# Fitting a nanobody to a Streptomyces DUF4232 protein

The starting design was a 122-residue nanobody, set against a few strands and loops of a DUF4232 domain-containing protein from Streptomyces. Every structure and binding outcome here was computed, and none was measured.

Target sequence: MRTTPAAVTAALVAALTLTACGDSSDTPGTSDEDTASGAAGGKVTACAADKLTVGFGPSNAAPAAGDTGNIPVTLTNTGSTCTLQGVPDTEVHSGDSSWTVSTEEGAAEPKLTLAENAAASFTITYVRGAAGDPEQAVRPERVEFRLPGGGTAQSYAWPDAEVAVKSAEELDMTVSPFLPSGD

Starting nanobody: QVQLQESGGGLVQAGGSLRLSCAVSGSVFTIFIADWYRQAPGKQRELVASLANTGYTNYADSVKGRFTITRDNAKNTVYLQMNSLKPEDTAVYYCHAFIQTPSRPLKLDPYWGQGTQVTVSS

Numbering runs sequentially along each chain and follows no antibody scheme. In the binder's CDR3, Leu106 and Leu108 made backbone hydrogen bonds to the target's Ala157 and Ser155, much like paired strands, with Lys107 between them and Phe98 alongside. CDR1's Phe32 and Ile33 rested on target Glu141, while framework Leu47 and CDR2's Asn58 met target Asp96.

Each variant was built from the template, the best design up to that point, and compared with it.

## CDR3 and its neighbours

The first variant carried K107T. The binder's Lys107 had hydrogen-bonded to target Gln154 and lain against Tyr156. Put simply, the edit made the binder stick far less tightly in the prediction. No reliable pose emerged; threonine was probably too short to serve both partners.

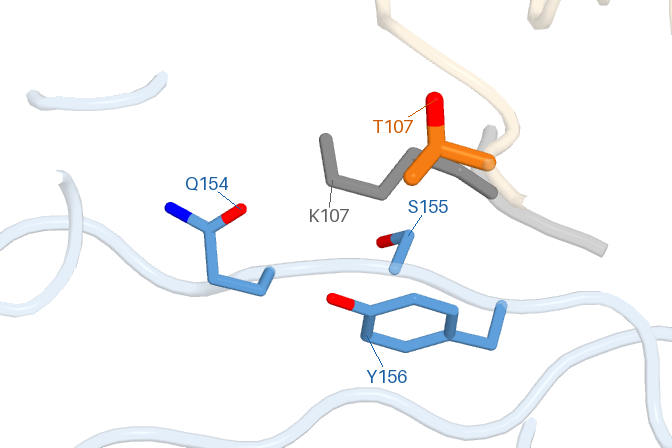
K107T near target Gln154, Ser155 and Tyr156, overlaid on the template's pose, with the old side chain gray, the new one orange and target residues blue. Dashes in these pictures mark polar contacts in a single prediction; the text goes by what most predictions agree on, which may be fewer bonds.

N58K+F98Q changed the binder's Asn58, which touched target Gly95 and hydrogen-bonded to Asp96, and Phe98, which leaned on target Arg142 and Ser155. With both in place, the binder was predicted to underperform the template badly. It could not be placed confidently, so the possible charge pairing of lysine with target Asp96 brought no evident rescue.

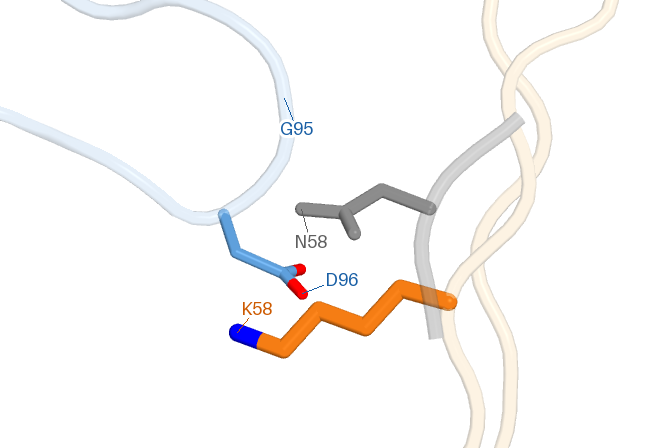
N58K beside target Gly95 and Asp96.

F98I+L108M replaced the same ring along with the binder's Leu108, which nestled among target Arg142, Ser155, Tyr156 and Ala157. Making these edits sent predicted binding sharply down. The pose became uncertain although both newcomers were hydrophobic, suggesting that shape mattered at one or both sites.

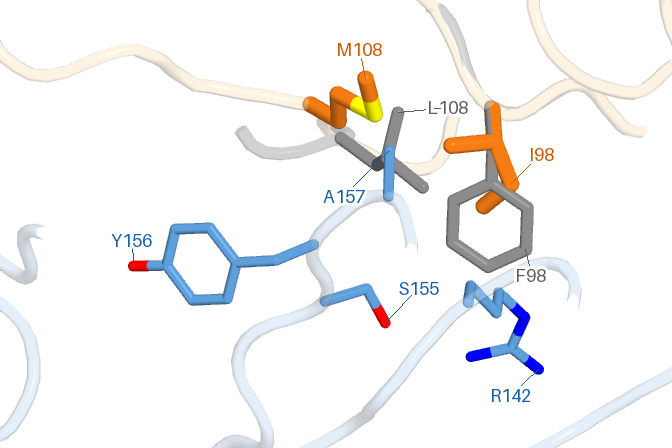
F98I+L108M near target Arg142, Ser155, Tyr156 and Ala157, overlaid on the template's pose.

## The Glu141 side and the CDR3 flank

Y56S shrank a CDR2 tyrosine that only grazed target Gly95 and Glu141. With it, the modelled binder gripped better, and this variant became the template. Serine kept just a faint touch on target Glu141. The contacts do not explain the gain, though the ring may have been unhelpful bulk.

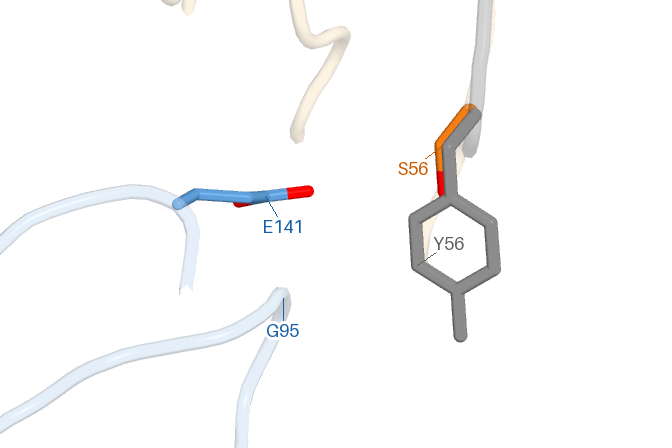
Y56S beside target Gly95 and Glu141.

A52G+N58H altered the binder's Ala52, which brushed target Glu141, and Asn58, which now rested on target Gly95 and Asp96. In our computational screen, the pair was predicted to weaken binding greatly. Gly52 still brushed its partner, while His58 kept only Asp96. Lost contact or a floppier CDR2 could have been responsible.

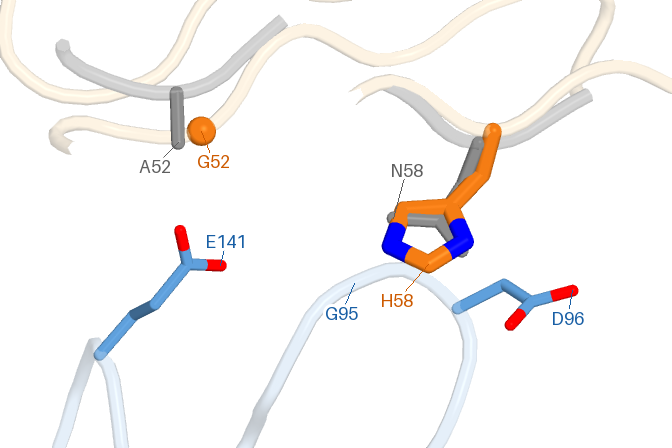
A52G+N58H beside target Gly95, Asp96 and Glu141.

Q100F+L108F put rings in place of the binder's Gln100, barely in reach of target Ala157, and the closely surrounded Leu108. The binder was expected to stick far less tightly. No dependable pose was found. Crowding at position 108 is plausible, but the edits were not tested separately.

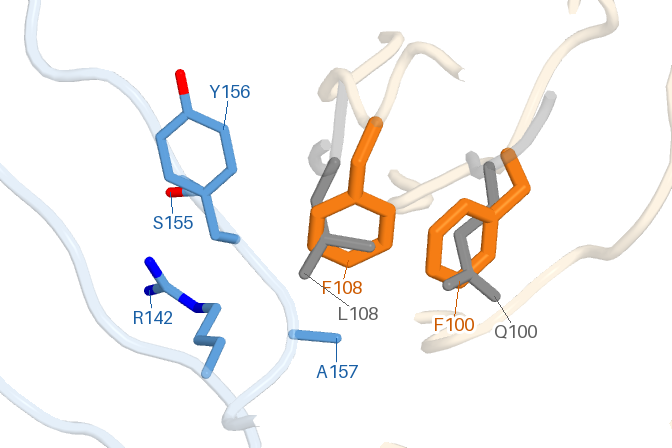
Q100F+L108F near target Arg142, Ser155, Tyr156 and Ala157, overlaid on the template's pose.

A52H enlarged the binder alanine that skimmed target Glu141. With it in place, the binder fell short of the template in the prediction. Histidine pressed against the glutamate without forming a hydrogen bond, so in this setting its bulk may have gone uncompensated.

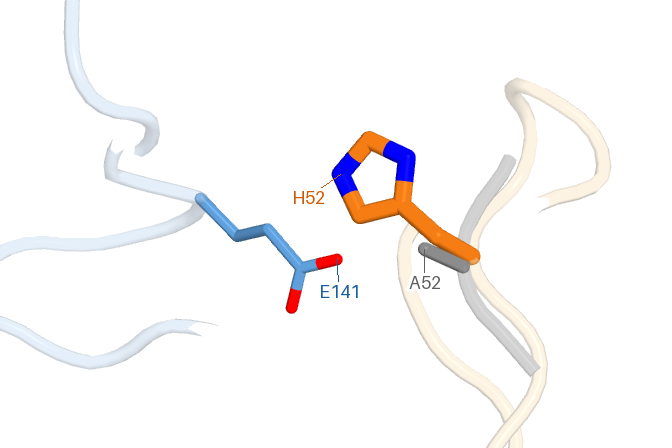
A52H beside target Glu141.

F32W+F98I changed two binder rings: Phe32, on target Glu141 and Ala157, and Phe98, on target Arg142 and Ser155. Computed binding dropped steeply, and the pose was unresolved. Every variant lacking Phe98 had fared poorly, hinting that its flat face suited the arginine, although each had carried a second edit.

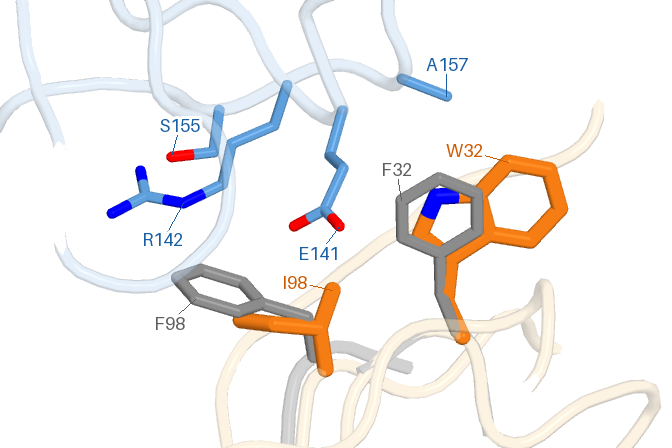
F32W+F98I near target Glu141, Arg142, Ser155 and Ala157, overlaid on the template's pose.

## Facing the target's Phe56

T54S+L106Y edited the binder's Thr54, which had no lasting target contact, and Leu106, whose side chain met target Phe56. The binder was predicted to grip better, and both edits entered the template. Ser54 just reached target Glu141. Tyr106 kept the backbone bond to target Ala157 and spread across Phe56, Tyr156 and Pro159. Aromatic and proline rings make good partners for tyrosine, so this was the likelier source of the gain.

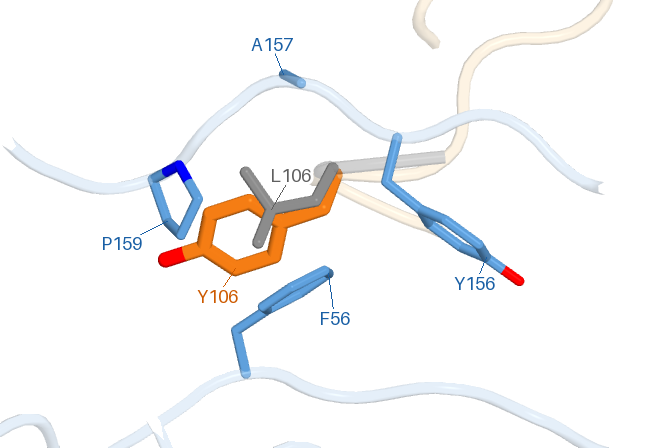
L106Y among target Phe56, Tyr156, Ala157 and Pro159, with the old binder overlaid on the new pose.

S54N+Y106L swapped the binder's lightly touching Ser54 and took Tyr106 off that cluster of target rings. Our screen predicted weaker binding. Asn54 grazed target Glu141 and the binder's Ile33 regained contact there, but Leu106 lost target Tyr156 and Pro159. That supported the case for the broader side chain.

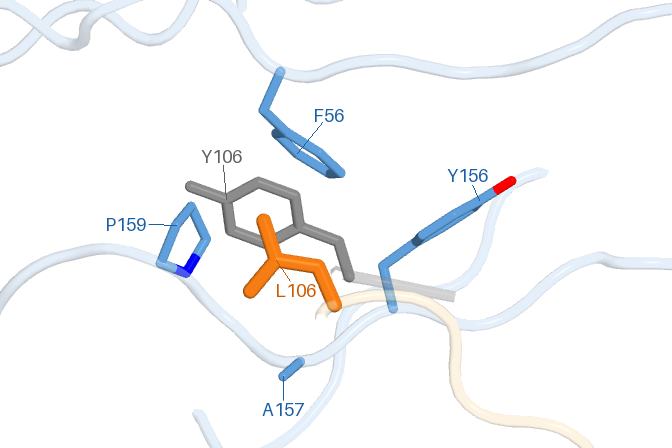
Y106L among target Phe56, Tyr156, Ala157 and Pro159.

Y106L+K107H paired the same reversion with replacing the binder lysine that lay along target Gln154 and Tyr156. The modelled binder stuck much less tightly. Leu106 again covered less, and His107 kept Tyr156 but lost Gln154 and its hydrogen bond. The drop exceeded the previous variant's, pointing to an added cost at position 107.

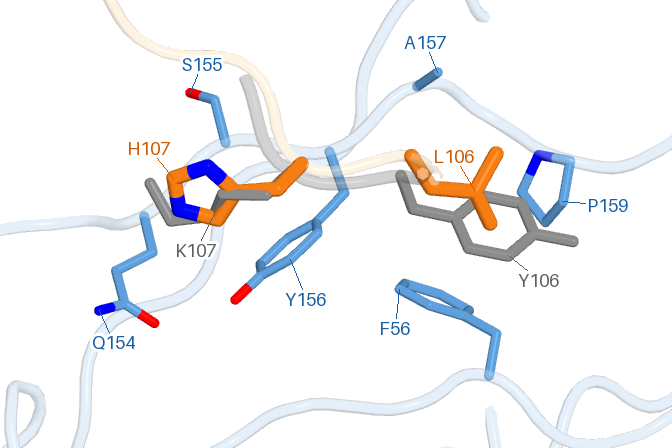
Y106L+K107H beside target Phe56, Gln154, Ser155, Tyr156, Ala157 and Pro159.

## Around the rim

A52H+Y59A changed the binder's Ala52, by now resting on target Glu141, and Tyr59, which made no consistent target contact. With these in place, the binder was predicted to outperform the template, and replaced it. His52 touched target Gly95 and Glu141 and hydrogen-bonded to the glutamate. The binder's Asn53 added packing and a backbone hydrogen bond to that same residue, and Ile33 settled against it too.

Ala59 stayed out of contact. Since A52H alone had lowered predicted binding earlier, its value apparently depended on its surroundings. Either Y59A or the intervening edits may have let CDR2 sit differently.

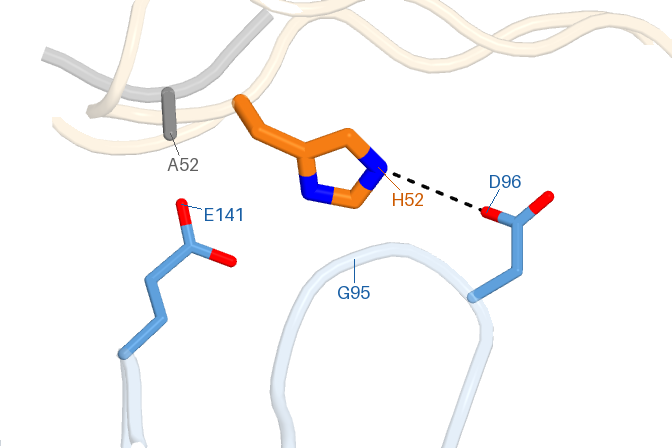
A52H beside target Gly95, Asp96 and Glu141.

R104Y replaced a CDR3 arginine with no regular target partner. Predicted binding stayed about level, and the template was kept. Tyr104 lay on target Thr53 and Val54 and hydrogen-bonded to the valine's backbone, but the binder's Tyr106 lost target Tyr156. The gain and loss may have cancelled.

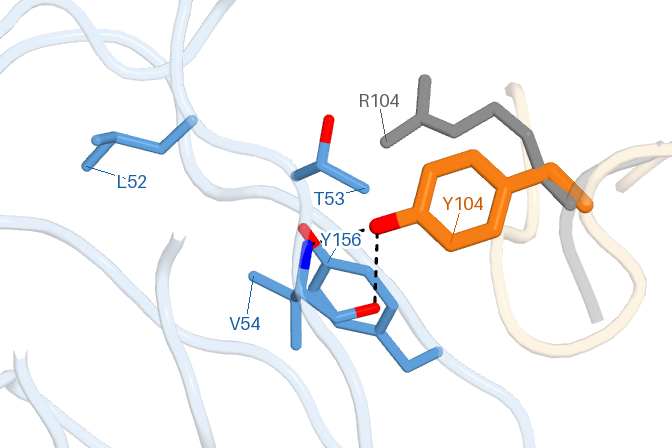
R104Y near target Leu52, Thr53, Val54 and Tyr156.

## Along the Gln154 to Ala157 strand

Y106M+L108T changed both binder residues whose backbones bonded to this target strand. The binder's predicted grip was far worse, with no trustworthy pose. Backbone bonds need no particular side chain in principle, so these probably relied on the packing around them.

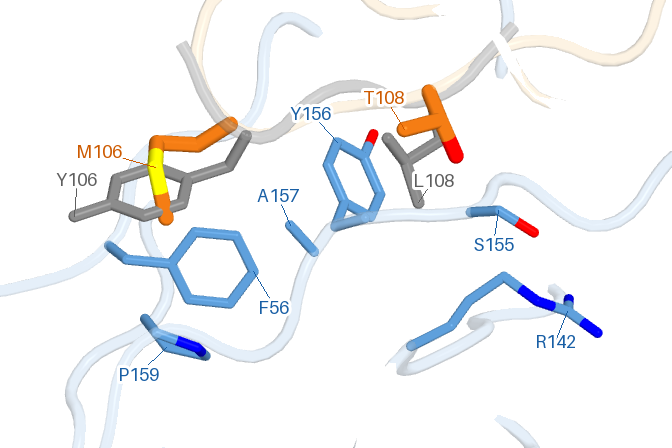
Y106M+L108T near target Phe56, Arg142, Ser155, Tyr156, Ala157 and Pro159, overlaid on the template's pose.

S54T+K107L altered the binder's Ser54, at the fringe of target Glu141, and Lys107, the partner of target Gln154. The screen predicted that binding would weaken. Thr54 drifted out of contact, and Leu107 held target Tyr156 but lost Gln154. Leucine could plausibly mimic lysine's greasy stem, though not its hydrogen-bonding tip.

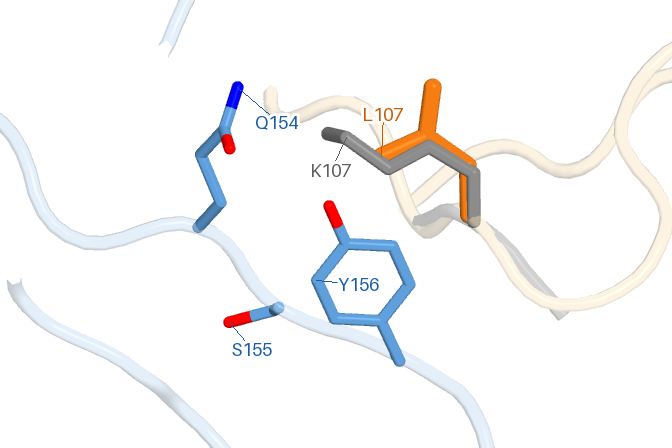
K107L beside target Gln154, Ser155 and Tyr156.

Q100E added a charge where the binder's glutamine had skimmed target Ala157. The binder was expected to stick about as before, so the template stood. Glu100 made no persistent contact, while the binder's Tyr106 picked up packing on target Ala157. Position 100 seemed peripheral.

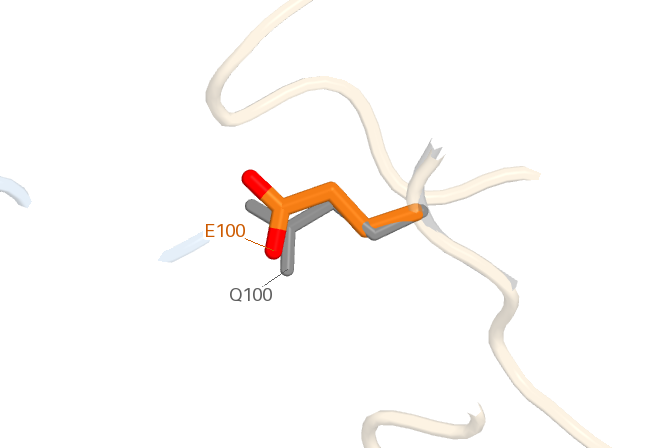
Q100E, with the old binder overlaid on the new pose and no target residue close enough to draw.

L108N replaced the binder leucine tucked against target Arg142 and the strand. With it in place, the binder fell far behind the template in the prediction and had no credible pose. Asparagine is close to leucine in size but polar, so this lone edit suggested that the site needed a nonpolar surface.

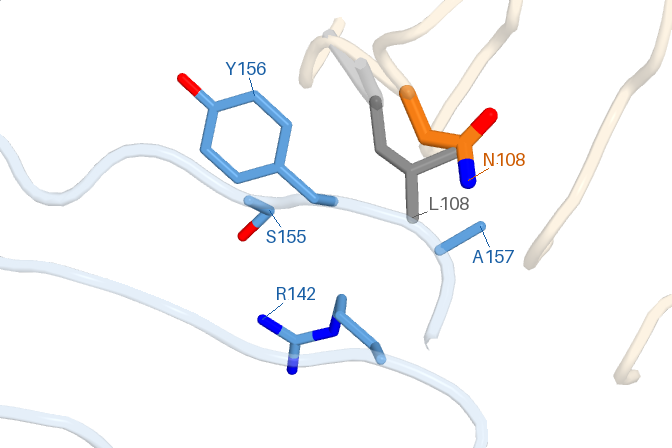
L108N near target Arg142, Ser155, Tyr156 and Ala157, overlaid on the template's pose.

Y106D+K107R changed the binder tyrosine on the target's ring cluster and the lysine bonded to target Gln154. Computed binding went far down, and no pose was convincing. Aspartate seems a poor match for those rings, which leaves arginine's own effect unknown.

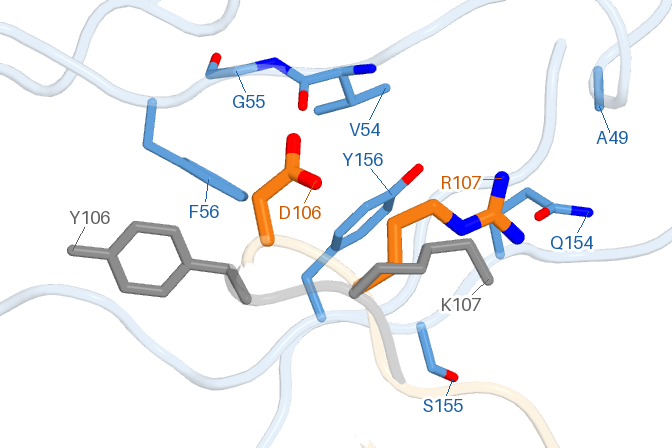
Y106D+K107R near target Ala49, Val54, Gly55, Phe56, Gln154, Ser155 and Tyr156, overlaid on the template's pose.

## What this target wants

The best design carried A52H+T54S+Y56S+Y59A+L106Y. It was predicted to bind far better than the start, with a confidently modelled interface.

Final nanobody: QVQLQESGGGLVQAGGSLRLSCAVSGSVFTIFIADWYRQAPGKQRELVASLHNSGSTNAADSVKGRFTITRDNAKNTVYLQMNSLKPEDTAVYYCHAFIQTPSRPYKLDPYWGQGTQVTVSS

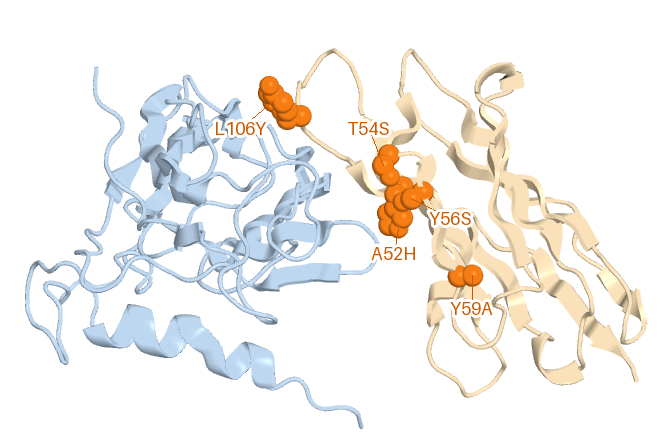
The final complex, with the target pale blue, the binder pale orange and side chains that differ from the start as orange spheres.

The predictions favor a CDR3 paired with the target strand at Ser155 and Ala157. Binder position 106 did best with a broad aromatic covering target Phe56, Tyr156 and Pro159. Position 107 favored lysine, long enough to lie on Tyr156 and bond to Gln154. Position 108 favored leucine, as every variant that replaced it lost its pose. The binder's Phe32, Asn58 and Phe98 also look worth keeping, though they were only changed in pairs.

Around target Glu141, the predictions favor hydrogen bonds from the binder's His52 and the backbone of Asn53, with small serines at 54 and 56. That histidine paid off only in the later CDR2 setting, alongside Ala59. They argue against polar replacements at 108, shortening 107 or giving up the ring at 106, and they showed no net benefit from the extra rim contacts at 104.